# Fitting a nanobody to a helix-and-loop surface of NIF3

A surface built from helices and loops poses a mixed chemical problem. Its nonpolar patches need covering, yet any polar group buried along with them needs a partner to replace the water it loses. The target here is NGG1p interacting factor NIF3 from an Alphaproteobacteria bacterium, possibly a single domain of it, and the binder is a 114-residue nanobody.

Target sequence: MSKWLDSYRVTIFVPLDALEDFILTVSPHIPAFLGTYDHVCWWSENGIEQSRKVKDGVIKRVPCARFECSLPYDEKKVTAFIETAVKPAHPWEEPVIVIQETKNLSPA

Starting nanobody: QVQLVESGGGLVQVGGSLRLSCVVSGSIFEAAIAGWYRQAPGKRREMVADIFKNGFTVYAGSVKGRFTISRDNAKKTSYLQMNNVKPEDTGVYYCRLVYKKVYWGQGTQVTVSS

The predicted pose of the binder on its target:
């Protein structure tokens, strides 16, 4: 019987040329939360991230993956994941990281 | 310029112990993820252990309880203590450092003999 679990969904935009190294670095830190599997993450590689530095005036477009995982509903664990794994593994100084409160359906 | 220099590899008997060291030149060590990976012939390079800047560690299931990763930020060095080694631990061990990109050492051979 399935259970509804409180969770955090973490979304990170990752340049395609850094994607494989990023996945290899951060996925071991995704615990067995949704059942008996750890390393559970997913991504799509068909995105573009657009930005401009405020003072620079040049629009830049970077092919990016939308990388996602679910983590337990524990702000300290999510903060540690972001600060100790995601940020060091990410090539940008200011990566886009979105955290959402979610419910996951767990196989009992 | 970041350079990673491994040492401590060699021959070790089954059930024995070996300690690998990786000295990092450059200022990024304290902010980086330090790790050890290994590769047996004909296999993909696989994670053995990672240690994060806050001291958290992650181990491959096959080495948990036998290997210990540690770091000394003052010496810019990571260590892999290998205890109770098994034949499947044979391979080339690579120091790995991650900060904005991935840095690899040249690798050091570990051979477990009976």
């Amino acid at each position: 019987m399935s259970k509804w679990l409180d969770s955090y969904r973490v979304t990170i935009f990752v340049p395609l040329d850094a994607l494989e190294d990023f996945i290899l670095t951060v996925s071991p830190h995704i615990p067995a939360f949704l059942g008996t599997y750890d390393h559970v993450c997913w991504w799509s590689e068909n995105g573009i991230e657009q930005s401009r530095k405020v003072k620079d005036g040049v629009i830049k477009r970077v092919p990016c993956a939308r990388f996602e995982c679910s983590l337990p509903y524990d702000e300290k664990k999510v903060t540690a994941f972001i600060e100790t794994a995601v940020k060091p593994a990410h090539p940008w100084e200011e990566p886009v990281i979105v955290i959402q409160e979610t419910k996951n359906l767990s196989p009992a | 310029q970041v350079q990673l220099v491994e040492s401590g590899g060699g021959l070790v008997q089954v059930g024995g112990s070996l300690r690998l060291s990786c000295v990092v030149s450059g200022s990024i060590f304290e902010a980086a993820i330090a790790g050890w990976y290994r590769q047996a012939p004909g296999k993909r390079r696989e994670m053995v252990a990672d240690i994060f800047k806050n001291g958290f560690t992650v181990y491959a299931g096959s080495v948990k309880g036998r290997f210990t990763i540690s770091r000394d930020n003052a010496k810019k060095t990571s260590y892999l203590q290998m205890n109770n080694v098994k034949p499947e631990d044979t391979g080339v061990y690579y120091c790995r450092l991650v900060y904005k990109k991935v840095y690899w050492g040249q690798g050091t051979q570990v051979t477990v003999s009976s």

All the structures, and every gain, loss or tie described here, are estimates from computation rather than measurements. Residues are numbered sequentially along each chain, not by an antibody scheme, and CDR1, CDR2 and CDR3 are the nanobody's binding loops. Each candidate is made from the best design so far and compared with it. At first that is the starting nanobody, which cannot be placed reliably on the target, so its contacts are unknown.

## The CDR2 region

What happens when the binder's CDR2 takes two negative charges, asparagine 54 to aspartate and valine 58 to aspartate?

Prediction: The candidate ranks about level with the start, which remains the best design so far. Its placement is still uncertain, so the tie says little about either charge.

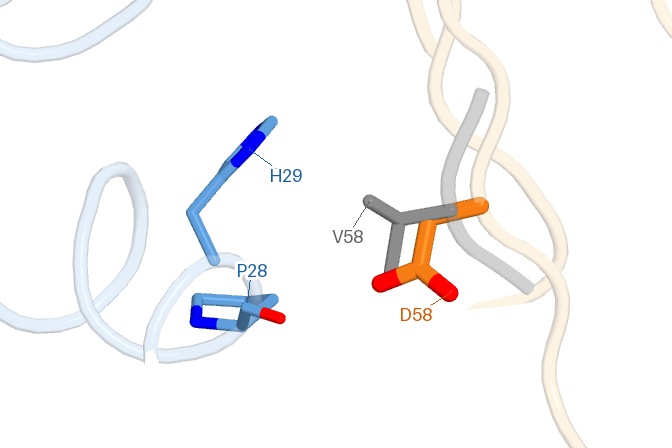
Valine 58 to aspartate is shown with target Pro28 and His29, with the old side chain gray, the new one orange and target residues blue, as in all the close-ups. Only one of the repeated predictions is pictured each time, with dashes for its possible hydrogen bonds; the discussion ignores those that don't recur across predictions.

What about removing a charge from CDR2, with aspartate 50 to leucine?

Prediction: This is a poorer predicted binder. Leucine offers a nonpolar surface but gives up hydrogen bonding, and without a dependable pose the loss cannot be traced to a contact.

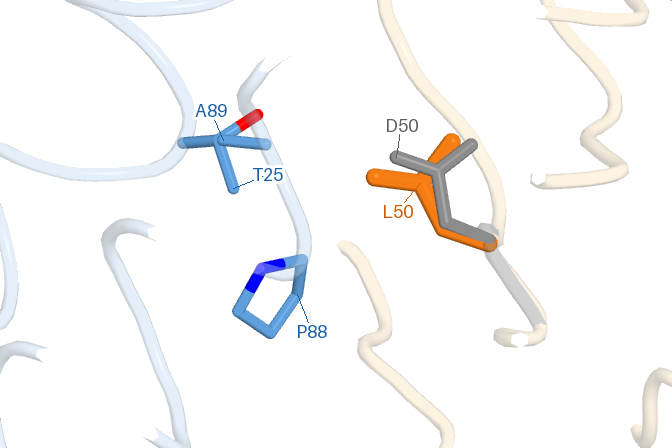
Aspartate 50 to leucine is shown with target Thr25, Pro88 and Ala89, the old binder laid onto the new pose.

How does asparagine 54 to serine fare, keeping the position polar but shortening it?

Prediction: It ranks lower. The binder again has no settled position on the target, and the reason is unclear.

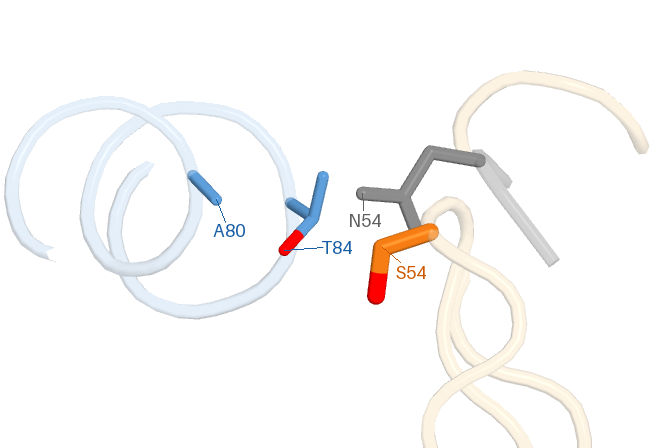
Asparagine 54 to serine is shown with target Ala80 and Thr84.

## The CDR3 loop

What follows from valine 102 to aspartate, which puts an acid in place of a small nonpolar side chain?

Prediction: The candidate ranks lower, and its pose is unresolved. A carboxylate is costly to pull out of water, which could matter if this position faces the target.

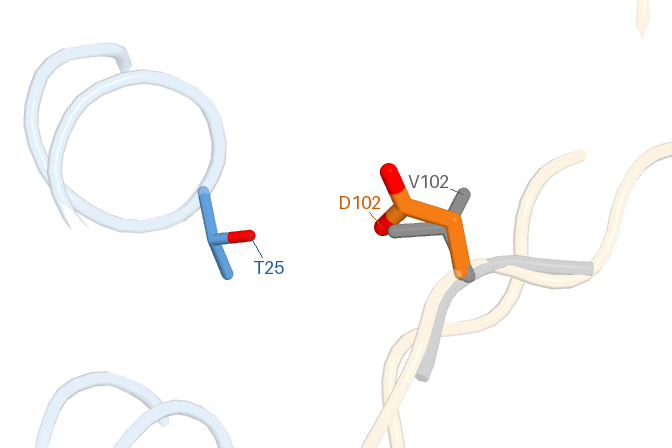
Valine 102 to aspartate is shown with target Thr25, the old binder laid onto the new pose.

How does a longer acid do elsewhere in the loop, with valine 98 to glutamate?

Prediction: The result is a poorer predicted binder, with no trustworthy contacts to examine. Either the charge or the extra length could be responsible.

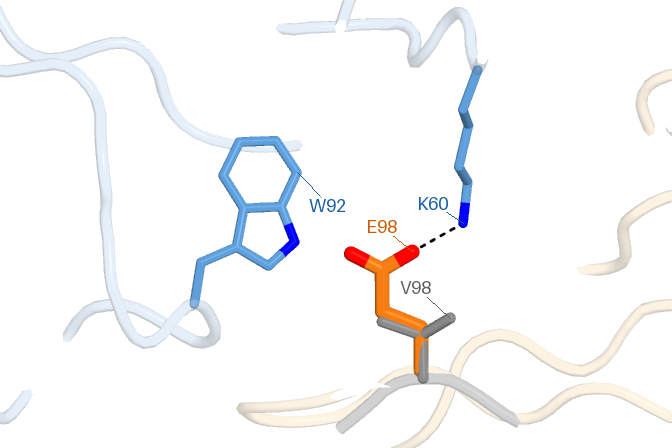
Valine 98 to glutamate is shown with target Lys60 and Trp92, the old binder laid onto the new pose.

And what if that position becomes large and aromatic, with valine 98 to tryptophan?

Prediction: This too ranks below the start and lacks a reliable placement. Both replacements are larger than valine, so limited room is a possible shared explanation.

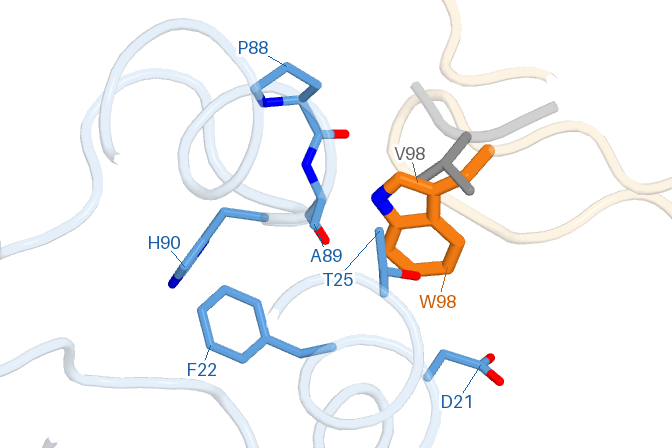
Valine 98 to tryptophan is shown with target Asp21, Phe22, Thr25, Pro88, Ala89 and His90.

## Across the binding loops

What comes of pairing phenylalanine 52 to tyrosine in CDR2 with tyrosine 99 to valine in CDR3?

Prediction: The pair ranks lower. One substitution adds a hydroxyl and the other removes a ring, but the pose stays uncertain and their effects cannot be separated.

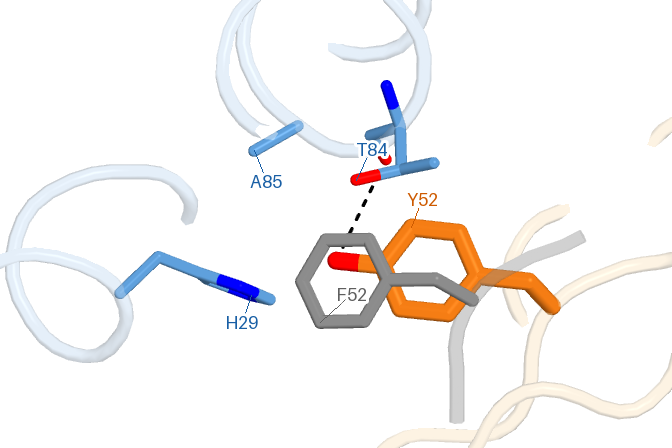
Phenylalanine 52 to tyrosine is shown with target His29, Thr84 and Ala85.

How does the binder respond to asparagine 54 to leucine together with valine 102 to arginine?

Prediction: It becomes a poorer predicted binder, still without a clear pose. Both charged residues tried at position 102 appear in lower-ranked candidates, although here the leucine may be the cause.

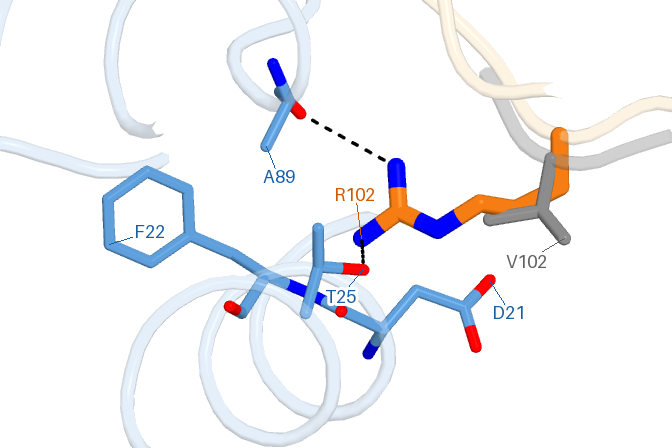
Valine 102 to arginine is shown with target Asp21, Phe22, Thr25 and Ala89.

What about alanine 31 to isoleucine in CDR1, combined with lysine 53 to serine in CDR2?

Prediction: This candidate ranks higher and becomes the best design so far, so both substitutions carry forward. The binder now has a pose in which contacts can be read. Its Ile31 grazes target Pro88, and its Ser53 lightly touches target Thr84. Such faint contacts hardly explain the gain. Removing a long, charged lysine or adding nonpolar bulk in CDR1 may help the loops settle, but neither is tested alone.

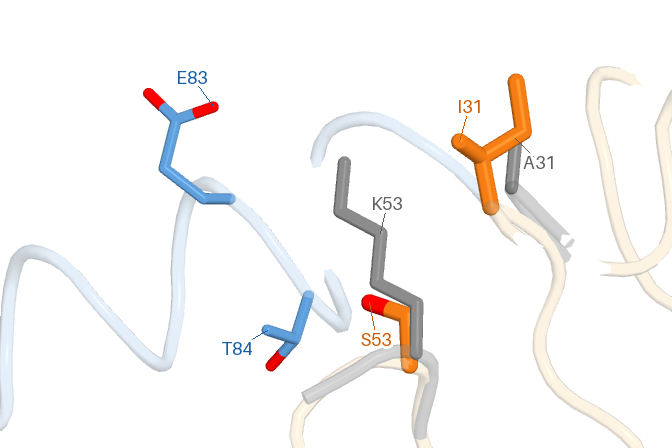
Lysine 53 to serine and alanine 31 to isoleucine are shown with target Glu83 and Thr84.

The binder's Phe56 has no lasting contact with the target, while its Tyr99 rests against target Pro88. What happens with phenylalanine 56 to tyrosine and tyrosine 99 to histidine?

Prediction: The candidate ranks lower, and its placement becomes unreliable. Aromatic rings stack well on proline, and the smaller, more polar histidine may do so less effectively here. The change at position 56 could also contribute.

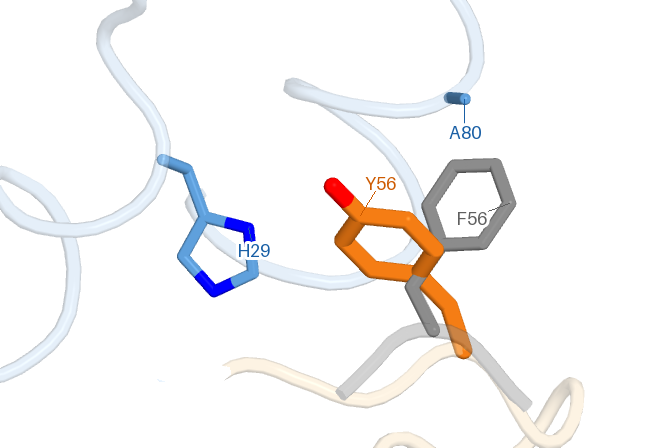
Phenylalanine 56 to tyrosine is shown with target His29 and Ala80.

In CDR3, the binder's Arg96 hydrogen-bonds to target Thr25. Its Lys100 hydrogen-bonds to the backbone of target Lys87, His90 and Trp92, lies against Pro91, and makes a backbone-to-backbone hydrogen bond with Pro88. What is the effect of arginine 96 to serine with lysine 100 to valine?

Prediction: This is a far poorer predicted binder, and the pose is no longer dependable. Lysine's ammonium group can donate hydrogen bonds to several backbone carbonyls at once, which valine cannot do, and serine lacks arginine's reach. Either loss, or both, could explain the drop.

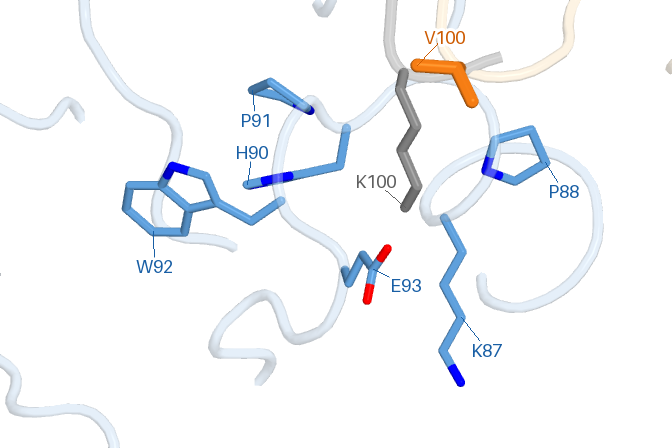
Lysine 100 to valine is shown with target Lys87, Pro88, His90, Pro91, Trp92 and Glu93.

## Around target Thr84

The binder's Ser53 only brushes target Thr84. What does removing its hydroxyl do, with serine 53 to alanine?

Prediction: The candidate ranks lower, and Ala53 keeps no consistent contact with the target. Small size alone seems insufficient. The hydroxyl may support the loop's shape or interact with water, though no hydrogen bond to the target is seen.

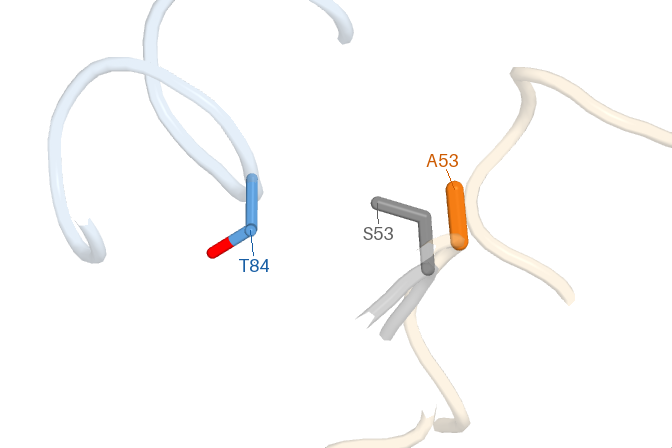
Serine 53 to alanine is shown with target Thr84.

Next door, the binder's Phe52 sits against target His29, Thr84 and Ala85. How does phenylalanine 52 to leucine compare?

Prediction: It ranks far higher and becomes the best design so far, with Leu52 carried forward. Leucine touches the same target residues, and the binder's Val58 now meets target His29 as well. A smaller, branched side chain probably fits this spot better than a flat ring, letting its neighbor approach the target while keeping the contact nonpolar.

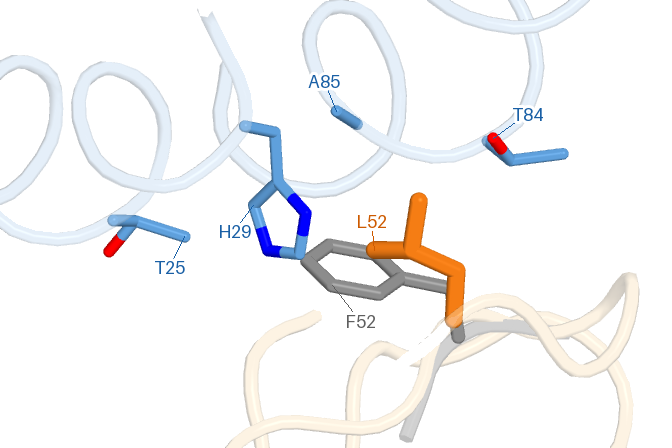
Phenylalanine 52 to leucine is shown with target Thr25, His29, Thr84 and Ala85.

## The target's two helices and the adjoining loop

The binder's Arg96 hydrogen-bonds to target Thr25. What happens with arginine 96 to tyrosine, another side chain able to donate a hydrogen bond?

Prediction: The substitution gives a poorer predicted binder. Tyr96 makes no persistent contact with the target, and a new hydrogen bond from binder Asp50 to target His29 does not make up the difference. Arginine's long, flexible chain probably reaches the threonine in a way that a rigid ring cannot.

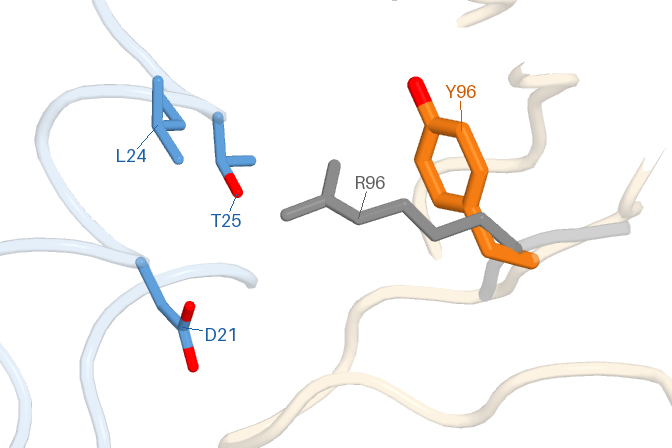
Arginine 96 to tyrosine is shown with target Asp21, Leu24 and Thr25.

The binder's Val102 leans against target Asp21. What does one more carbon do, with valine 102 to isoleucine?

Prediction: The ranking is essentially unchanged, and valine stays. Ile102 also contacts Asp21, and the hydrogen bond from binder Asp50 to target His29 appears here too, without a net gain. Either branched nonpolar residue seems to serve. The neighboring Asp21 suggests, in hindsight, that the earlier aspartate may have been repelled.

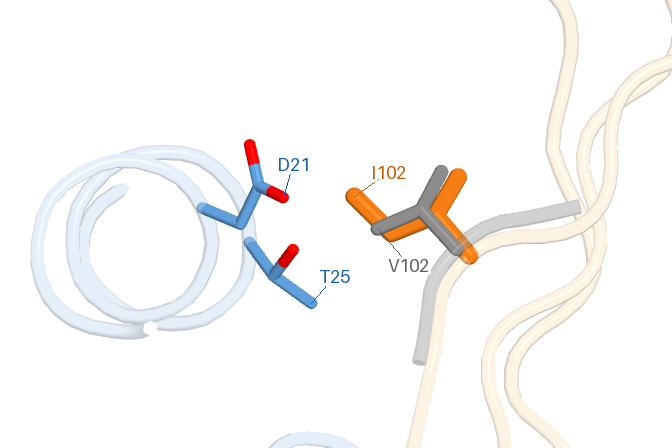
Valine 102 to isoleucine is shown with target Asp21 and Thr25.

Back in CDR2, the binder's Asn54 lies against target Thr84. What is the result of asparagine 54 to alanine?

Prediction: The two designs rank about equally, and asparagine is retained. Ala54 still touches Thr84, so the amide appears dispensable in this design. That does not explain the lower rank of serine, which was tried in the starting sequence.

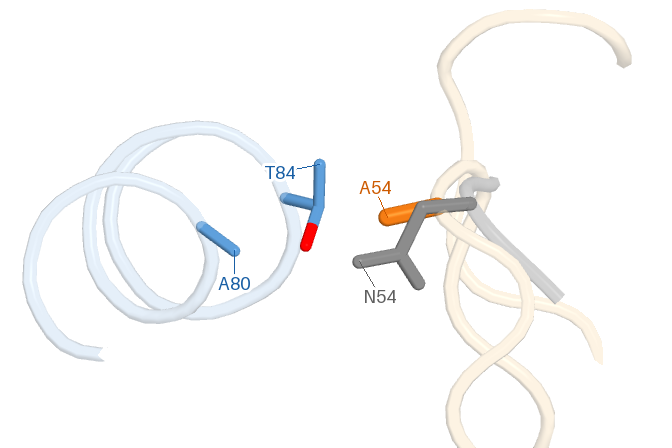
Asparagine 54 to alanine is shown with target Ala80 and Thr84.

The binder's Val98 nestles against target Thr25 and Ala89, while its Lys100 holds the backbone of target Lys87, Pro88, His90 and Trp92 and touches Pro91. What follows from valine 98 to isoleucine with lysine 100 to tryptophan?

Prediction: The candidate ranks far lower and can no longer be placed with confidence. Tryptophan cannot reproduce lysine's cluster of hydrogen bonds, and isoleucine may crowd a space that valine fills. Both candidates lacking Lys100 fall steeply, which points to the lysine, but each carries a second substitution.

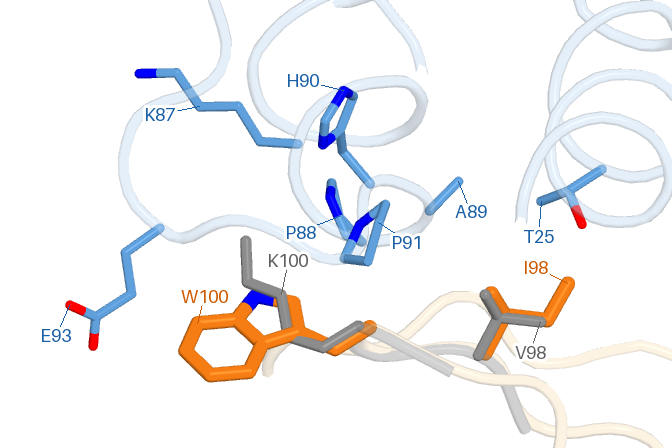
Lysine 100 to tryptophan and valine 98 to isoleucine are shown with target Thr25, Lys87, Pro88, Ala89, His90, Pro91 and Glu93.

## The whole interface

The best design overall carries alanine 31 to isoleucine, phenylalanine 52 to leucine and lysine 53 to serine. It ranks far higher than the start, and its predicted interface is confident.

Final nanobody: QVQLVESGGGLVQVGGSLRLSCVVSGSIFEIAIAGWYRQAPGKRREMVADILSNGFTVYAGSVKGRFTISRDNAKKTSYLQMNNVKPEDTGVYYCRLVYKKVYWGQGTQVTVSS

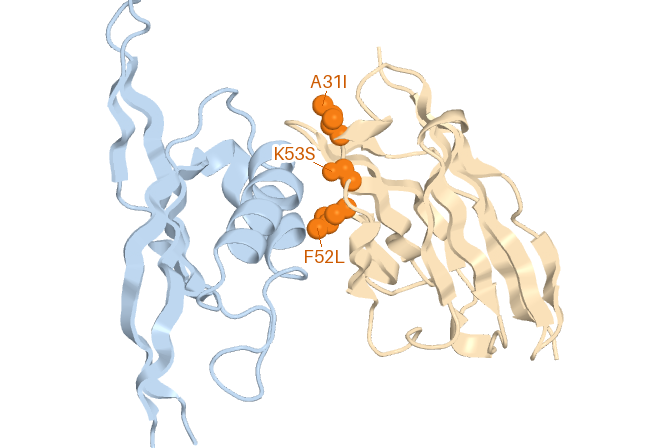
The final complex is shown with the target pale blue, the binder pale orange and the side chains that differ from the start as orange spheres.

The predictions favor compact nonpolar side chains at the center of the site. Binder Leu52 against target His29, Thr84 and Ala85 is the best-supported choice, with Val58 beside it on Pro28 and His29, and Val98 on Thr25 and Ala89. Binder Ile33 and Tyr99 cover target Pro88, with Ile33 also meeting Ala85. From the framework, Tyr37 contacts target Leu24 and Met47 contacts Pro28, though positions 33, 37 and 47 are never varied.

For the target's polar groups, the predictions favor long hydrogen-bond donors: Arg96 for Thr25 and, probably, Lys100 for the backbone from Lys87 to Trp92. Serine is preferred to alanine at binder position 53 and is carried along with Ile31, though neither is a main contact in the final complex. There is some freedom at position 54, where asparagine and alanine rank alike, and at 102, where valine and isoleucine do.

The predictions argue against an aromatic ring at binder position 52, glutamate or tryptophan at 98, aspartate at 102 and leucine at 50, although all but the first rest on uncertain poses. They also discourage giving up Arg96 or Lys100. On this surface they favor a close fit over added bulk, with the hydrogen-bond donors kept in place.